# Designing a minibinder for an archaeal tRNA methyltransferase

How does a small protein grip a surface that mixes acids, bases, exposed backbone and scattered nonpolar side chains? Polar groups must give up water to enter an interface, and they need well-placed partners in return. That is the problem posed by this patch of loops and helices on the target, tRNA (pseudouridine(54)-N(1))-methyltransferase from Natronomonas pharaonis.

Target sequence: MRQFIVIGHDVPTDPDAVSLADLPGAGRLDVLCRCLNSAFFLSHDLRDNVRVWLVVGDEYAIRFEGSELRRLNPDERSTAALVRGALAAREKAIGSMAANPSPGVYIRTQSLSGLLESVADDGPLVTLHEDGQPVVDIDPSAEPTFVLSDHHSFDDAETALLAAHADRRVSLGPEPLHADHAITVAHNYLDTDGYNRY

Starting binder, 77 residues: SLAHRYMNSPNRGERIMFARSVATDVLERMGLTPDDEDYYPLLFDGQDILFDHNEENPDEPLTEEQLKELVYSRLTQ

Predicted complex (target, then binder):
Amino acid sequence: MRQFIVIGHDVPTDPDAVSLADLPGAGRLDVLCRCLNSAFFLSHDLRDNVRVWLVVGDEYAIRFEGSELRRLNPDERSTAALVRGALAAREKAIGSMAANPSPGVYIRTQSLSGLLESVADDGPLVTLHEDGQPVVDIDPSAEPTFVLSDHHSFDDAETALLAAHADRRVSLGPEPLHADHAITVAHNYLDTDGYNRY
Amino acid sequence: SLAHRYMNSPNRGERIMFARSVATDVLERMGLTPDDEDYYPLLFDGQDILFDHNEENPDEPLTEEQLKELVYSRLTQ
């Protein structure tokens, strides 16, 4: 299982504040939608053994389960509709219970801190950051959990939290990448067994 | 039929994209556009109808037009 945690800093938790006609104006929800696309889509297939967590408002974690997804389409607008539908179900995510508004889409009340604790035993937790250790110097894990930010850098609280929880802080290359491109590079690094198999 | 091949593709992405295409055509026939509030919920329902039908009837080769009529009938009930 490969996991990606994407922090959505400005995406509203209220689905009525999300206009599908203006995804950049919805706290750059377009970035999160492109991350979902990069995480799951191959040319003619969907990755089964991938899970993405979107953290919204530091209050909700929306989980996308690759092997269960039936409604994920590659266009940003339909993907955003799927995310908005999950937020609309947020009131059913009571306590530690997740709501399941769509096949493979789950929403629960959970902060970034709570999410990092909940995934701690799934495998190594790896922060993606341009200043991290070069990925070529690290042996690839079979089951990593990557943490990456949206269009904003990690803030000071997030940086401290990740320093306390992450096993590694890794750079995917010499240039800063858009979040969705970082996911694609991370996938290729794992698919090639650390750039050793083509 | 070609539709039967796509709905039974071993490639899940191909099945999803074909189901999306059929459901989109049905929504257009219903006079809906992406700006309508119900467009995406109905699109998702249309995709589910196709997947559920195919899982329940794996040996029933329907044409693309028959699949559209199935979805249209279910969405307009």

However plausible they seem, all structures and binding effects here are computed, not measured. Each trial makes swaps in the working design, the best binder so far, and is judged against it. Both chains have an Asp45 and an Asp48, so watch which chain is named.

## The approach to helix 2

Trial 1. Suppose the binder takes Asn11 to Ser and Asp35 to Tyr. What happens to binding?

Prediction: Binding decreases. Both positions lie in loops. Where Asn11 rests against target Asp45, serine hydrogen-bonds to it and to the backbone of target His44. Tyr35 trades a salt bridge with target Arg77 for packing, and binder Asp45 loses its bridge to target Arg71. The lost charge pairs may outweigh the new hydrogen bonds. Neither swap is kept.

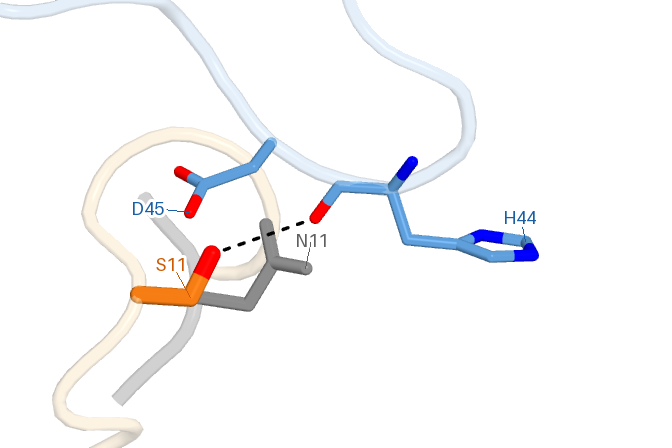
Asn11 to Ser beside target His44 and Asp45, with the old side chain gray, the new one orange and target residues blue. These views use one predicted model apiece and draw its polar contacts as dashes; the text counts only contacts that most of the models share.

Trial 2. Do Arg12 to Lys and Glu14 to Asp make the binder less effective?

Prediction: No, more effective. In helix 2, Lys12 keeps arginine's hydrogen bonds to the backbone of target Gly66 and Leu69. It gives up a salt bridge with target Asp48, while its backbone bonds to target Asp45. Asp14 replaces packing against target His44 with a bond between the two backbones. Shorter side chains of the same charge may let the helix settle closer. Both swaps enter the working design.

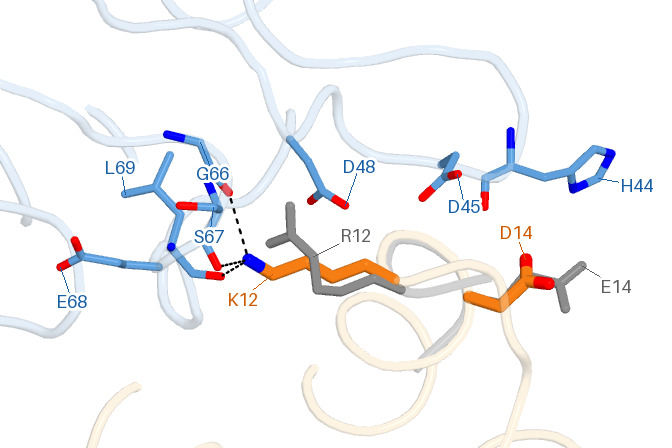
Arg12 to Lys and Glu14 to Asp, with target His44, Asp45, Asp48, Gly66 and Leu69.

## Helix 3 and the neighboring face of helix 2

Trial 3. Would Phe44 to Tyr help or hurt the interaction?

Prediction: It hurts slightly. Phe44, in helix 3, lies against target Arg71, Ala81 and Leu82. Tyrosine adds hydrogen bonds to the backbone of target Arg71 and Ser78 but loses the alanine contact, and binder Pro34 loses its backbone bond to target Arg77. The new bonds may not quite repay the cost of burying a hydroxyl. Phe44 stays.

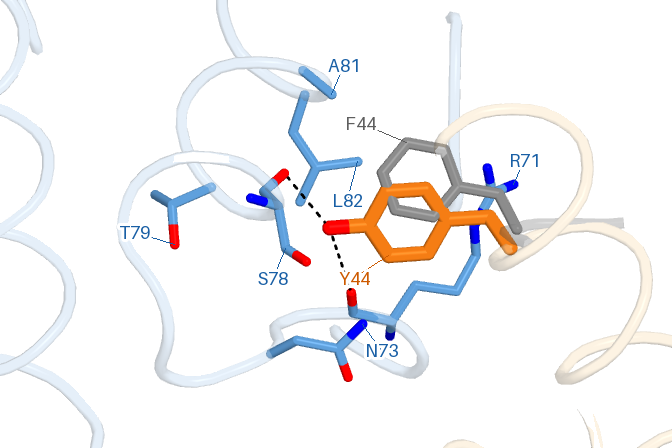
Phe44 to Tyr among target Arg71, Ser78, Ala81 and Leu82.

Trial 4. Is binding gained or reduced with Phe51 to Ser?

Prediction: Neither; it is about the same. The ring in helix 3 leans on target Arg70, which serine hardly reaches. Elsewhere, binder Glu37 gains a salt bridge with target Arg84. Either the ring contributes little or that bridge compensates. The swap is not adopted.

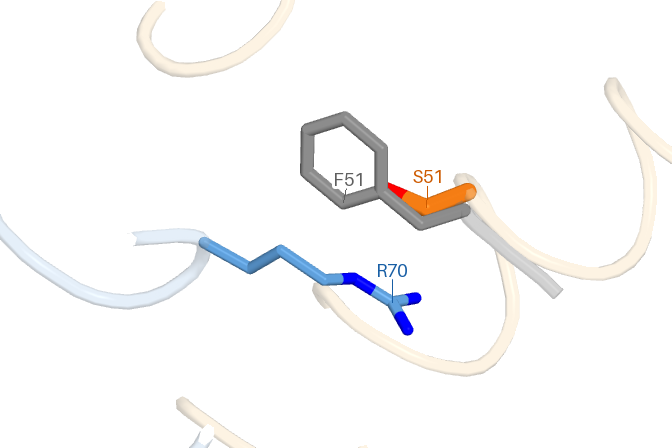
Phe51 to Ser next to target Arg70.

Trial 5. With Arg20 to Asn and Tyr40 to Asp, should we expect the binder to improve?

Prediction: No, expect a decline. Asn20, in helix 2, hydrogen-bonds to target Asn73 but loses arginine's links to target Asp75 and Ser78. In helix 3, Tyr40 spans target Leu20, Arg77, Ser78 and Ala81. Aspartate keeps the alanine contact and pairs with the arginine, which loses its bridge to binder Asp35. Broad packing thus seems to be sacrificed merely to relocate a salt bridge, though the swaps are not tested separately. Both are dropped.

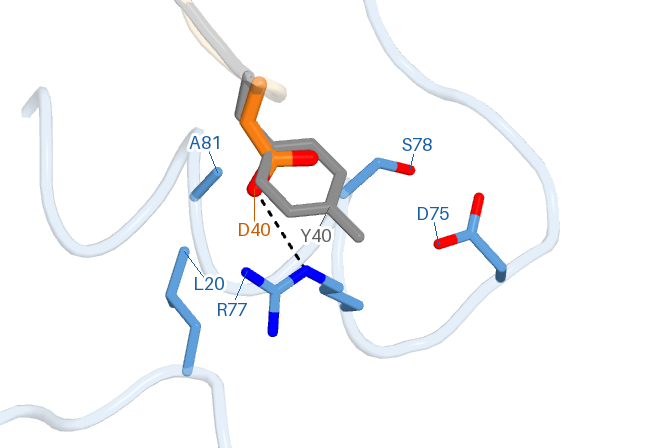
Tyr40 to Asp, with target Leu20, Arg77, Ser78 and Ala81.

Trial 6. Suppose the swaps are Arg20 to Leu and Asp48 to Gln. How does binding respond?

Prediction: It decreases sharply. Leu20 retains only the packing against target Asn73. Binder Asp48, in helix 3, bridges both target Arg70 and Arg71, whereas neutral glutamine just grazes them. Binder Asp52 also loses its bridge to target Arg70. Stripping partners from these adjacent arginines is a likely cost, and the working design stands.

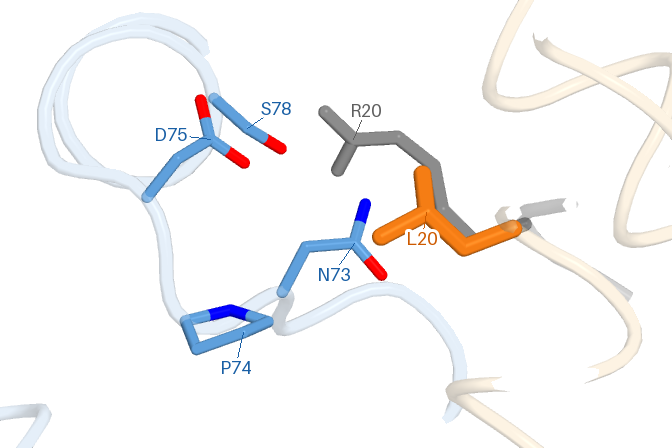
Arg20 to Leu near target Asn73, Pro74, Asp75 and Ser78.

Trial 7. Do Ile16 to Trp and Asp48 to Tyr leave the binder less effective?

Prediction: Yes, far less effective. Beforehand, Ile16 in helix 2 lightly brushes target Leu46 and the stretch around target Arg70, while binder Asp48 holds the arginine pair. Afterward the binder cannot be placed reliably, so there are no trustworthy new contacts to interpret. Lost charge, added bulk or both could be responsible. Neither swap is kept.

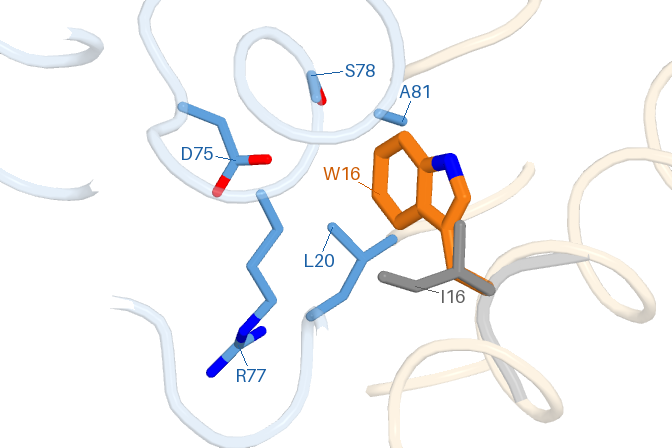
Ile16 to Trp, with the old binder laid onto the new pose and target Leu20, Asp75, Arg77, Ser78 and Ala81 drawn.

## Helix 2 along the target's loops

Trial 8. Would Lys12 to Pro together with Arg20 to Tyr help or hurt?

Prediction: Neither, really. Proline lacks lysine's hydrogen bonds to target Asp45, Gly66 and Leu69, and binder Asp14 loses its backbone bond to target His44. Tyr20 lies against target Asn73 and Pro74 and replaces the salt bridge to target Asp75 with a hydrogen bond. A loss at one position may cancel a gain at the other. The pair is set aside.

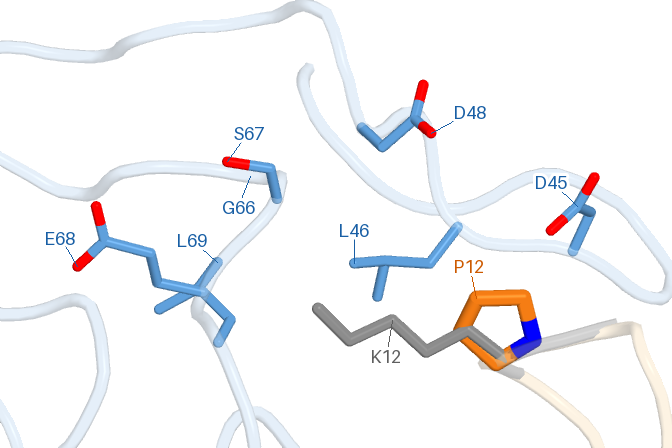
Lys12 to Pro, with target Asp45, Leu46, Gly66 and Leu69.

Trial 9. Is binding gained or reduced with Lys12 to Gln and Asp14 to Glu?

Prediction: Greatly reduced. Gln12 still bonds to the backbone of target Gly66 and Leu69, but the positive charge and the backbone bond to target Asp45 are gone. Glu14 loses the backbone bond to target His44, and binder Met17 shifts from target Pro74 to target Phe41. Helix 2 appears to sit less well, despite new hydrogen bonds from binder Asn11. Lys12 and Asp14 remain.

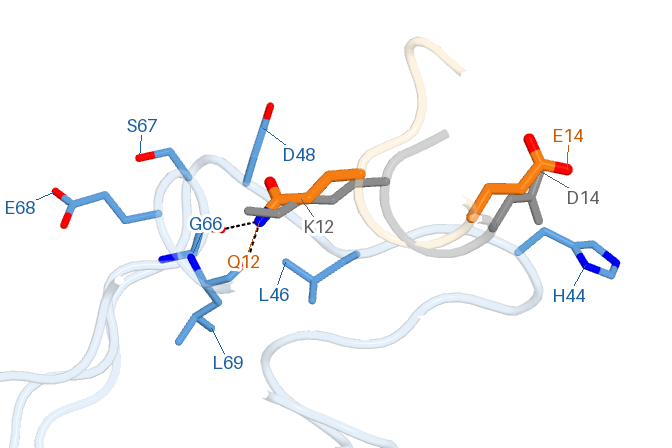
Lys12 to Gln and Asp14 to Glu, with target His44, Asp48, Gly66 and Leu69.

Trial 10. If we introduce Lys12 to Asn and Ile16 to Tyr, should the binder improve?

Prediction: No, expect a large decline. The shorter Asn12 engages target Leu46 instead of reaching target Gly66 and Leu69. Tyr16 presses on target Leu46 and Arg70 and bonds to the backbone of target Leu69. These contacts may disturb their neighbors, since binder Asp14 loses its bond to target His44 and binder Asp48 its bridge to target Arg70. Both swaps are discarded.

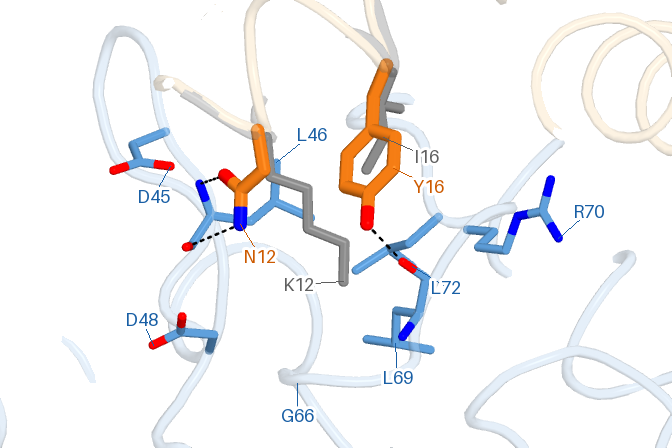
Lys12 to Asn and Ile16 to Tyr, with target Leu46, Gly66, Leu69 and Arg70.

Trial 11. What happens to binding with Asp14 to Glu and Arg20 to Asn?

Prediction: It stays about level. Glu14 again loses the backbone bond to target His44, and Asn20 engages only target Asn73. New bonds from binder Asn11 and Gln47 to the target's backbone may compensate. This tolerance casts suspicion on Asp40 in trial 5 and Gln12 in trial 9, without proving either responsible. The working design is unchanged.

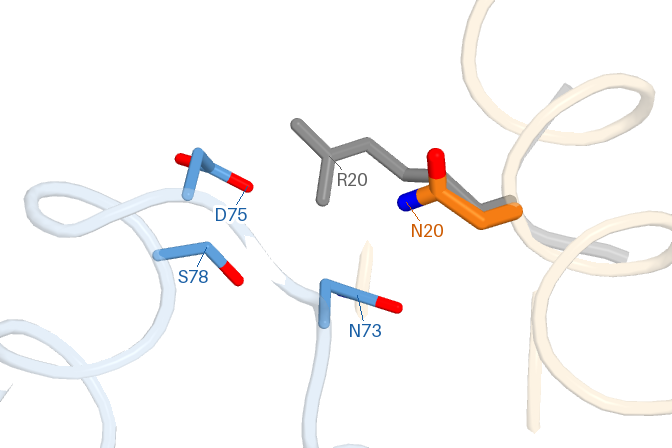
Arg20 to Asn beside target Asn73, Asp75 and Ser78.

Trial 12. Does Ile16 to Glu render the binder less effective?

Prediction: Yes, less effective. In place of isoleucine's light contacts, glutamate sits against target Leu46. Binder Lys12 loses its bond to target Gly66, binder Asp14 its bond to target His44, and binder Met17 its contact with target Pro74. A charge beside leucine is probably a poor match that unsettles the helix. Ile16 stays.

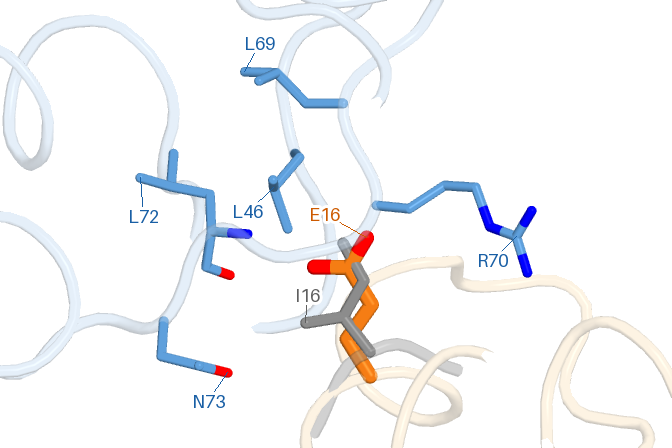
Ile16 to Glu among target Leu46, Leu69, Arg70 and Leu72.

Trial 13. Would Arg20 to Tyr alone help or hurt?

Prediction: It helps. Arginine's salt bridge to target Asp75 and bond to target Ser78 go, but tyrosine hydrogen-bonds to that aspartate and extends the packing from target Asn73 onto target Pro74. Aromatic rings often fit well against proline, which may explain the gain. Tyr20 joins the working design. The trial 8 variant differs from this one only by Pro12, so proline apparently cancels the benefit.

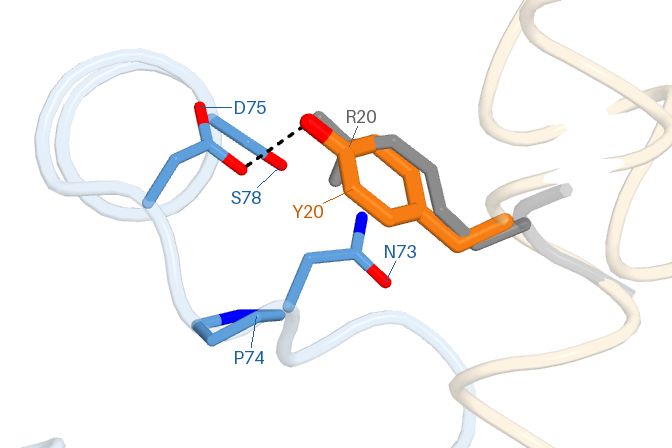
Arg20 to Tyr, with target Asn73, Pro74, Asp75 and Ser78.

## The binder's loops and helical faces

Trial 14. Is binding gained or reduced with Asp14 to Tyr and Pro34 to Tyr?

Prediction: Neither; it is essentially unchanged. Tyr14 exchanges the backbone bond to target His44 for packing. In the loop, Tyr34 keeps the backbone bond to target Arg77 and also leans against it. Binder Met17 and Tyr20 both lose their packing against target Pro74, perhaps offsetting the added contact. Neither swap is carried forward.

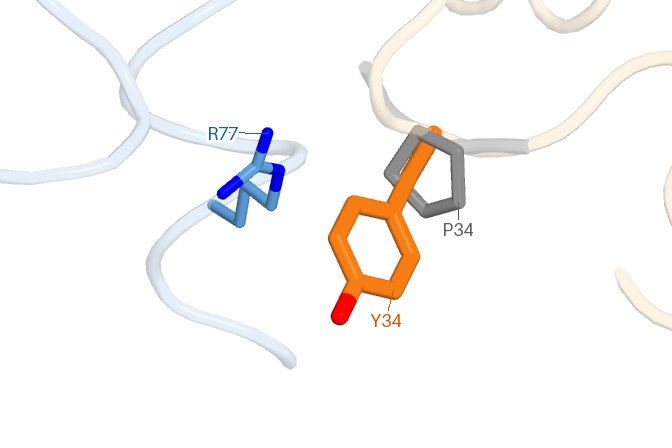
Pro34 to Tyr beside target Arg77.

Trial 15. Should we expect improvement from Met17 to Glu and Asp45 to Trp?

Prediction: No, expect no meaningful change. Met17 in helix 2 touches target Pro74, and binder Asp45 in helix 3 pairs with target Arg71. Neither replacement makes lasting contact. The old contacts may be dispensable, or balanced by new links from binder Gly13 to target His44 and binder Glu37 to target Arg84. The working design stands.

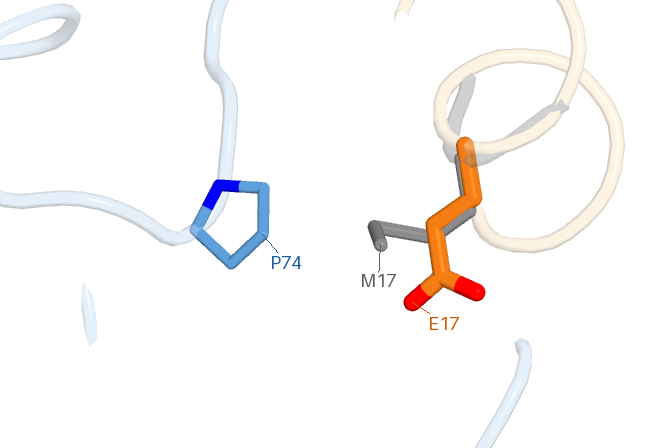
Met17 to Glu near target Pro74.

Trial 16. Suppose the binder takes Arg5 to Tyr and Ile16 to Trp. What happens to binding?

Prediction: It stays roughly put. Position 5, in helix 1, has no stable contact with the target before or after. Trp16 keeps isoleucine's current contact with target Arg70, bonds to that residue's backbone and reaches target Leu46, while binder Asn11 and Lys12 lose contacts with target Asp45. Tryptophan can evidently fit, which points toward Asp48 to Tyr as the trouble in trial 7, although the backgrounds differ. Neither swap is kept.

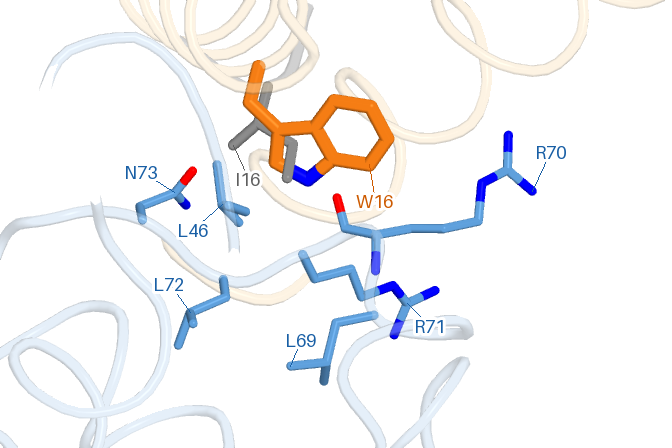
Ile16 to Trp, with target Leu46, Leu69, Arg70 and Arg71.

Trial 17. Do Asn11 to Leu and Asn57 to His make the binder less effective?

Prediction: No, more effective. Asn11 rests against target Asp45 alone, while leucine covers target His44 too, and binder Gly13 gains a backbone bond to that histidine. Loop position 57 makes no steady contact in either form. Leucine is therefore the likelier contributor, though no trial isolates it. Both swaps enter the working design.

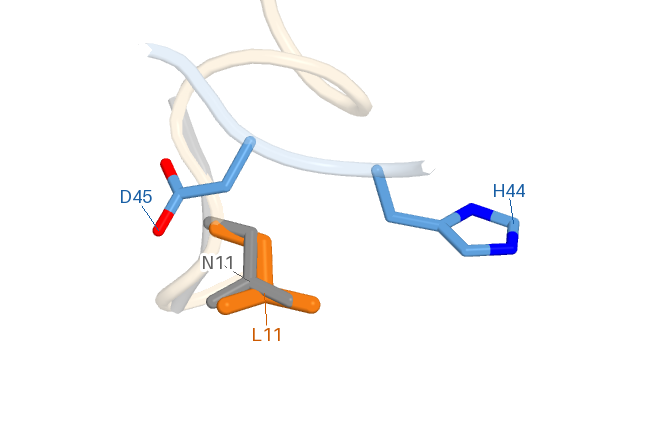
Asn11 to Leu beside target His44 and Asp45.

Trial 18. Would Gly13 to Ser with Asp48 to Glu help or hurt?

Prediction: It hurts badly. In helix 2, Ser13 replaces glycine's backbone-to-backbone bond with other hydrogen bonds and packing at target His44 and Asp45. Binder Lys12 loses its bonds to target Ser67 and Leu69, and binder Asp14 its backbone bond to target His44. Glu48 still bridges target Arg70 and Arg71. Serine may crowd a tight junction, or the longer acid may shift the binder. Both are rejected.

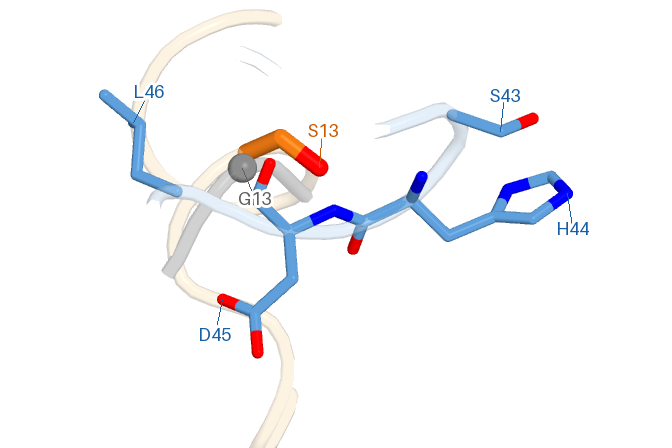
Gly13 to Ser, with target Ser43, His44, Asp45 and Leu46.

## The whole interface

The best design comes from trial 17 and is predicted to bind far better than the start. It carries Asn11 to Leu, Arg12 to Lys, Glu14 to Asp, Arg20 to Tyr and Asn57 to His, and its interface is modelled with confidence.

Final sequence: SLAHRYMNSPLKGDRIMFAYSVATDVLERMGLTPDDEDYYPLLFDGQDILFDHNEEHPDEPLTEEQLKELVYSRLTQ

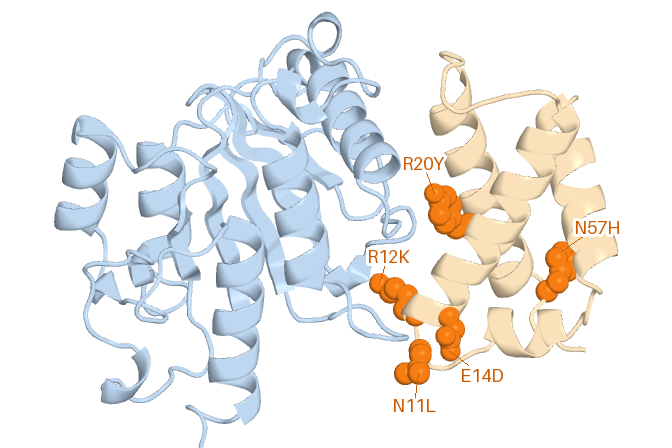
The final complex, with the target pale blue, the binder pale orange and side chains that differ from the start as orange spheres.

The predictions favor a binder whose helix 2 brings its backbone close to target His44 and Asp45. The preferred combination is nonpolar Leu11, small Gly13, short Asp14 and a long, positive Lys12, which in the final model reaches target Asp48 and the backbone of target Gly66, Ser67 and Leu69. Binder position 16 suits a hydrophobic side chain. Position 20 suits tyrosine, offering a ring to target Pro74 and a hydrogen bond to target Asp75; this is the only gain traced to a single swap.

On helix 3, the predictions favor aromatic Tyr40 and Phe44 over the patch around target Ala81, and binder Asp48 facing target Arg70 and Arg71, supported by binder Asp52. Every variant replacing binder Asp48 fares far worse, though each also carries a second swap. Binder positions 14, 17, 34, 45 and 51 appear more forgiving. The predictions argue against an acid at binder position 16 and, mildly, a hydroxyl on the ring at 44. Paired swaps also suggest avoiding glutamine, asparagine or proline at 12, added bulk at 13, and loss of the acid at 35 or the ring at 40.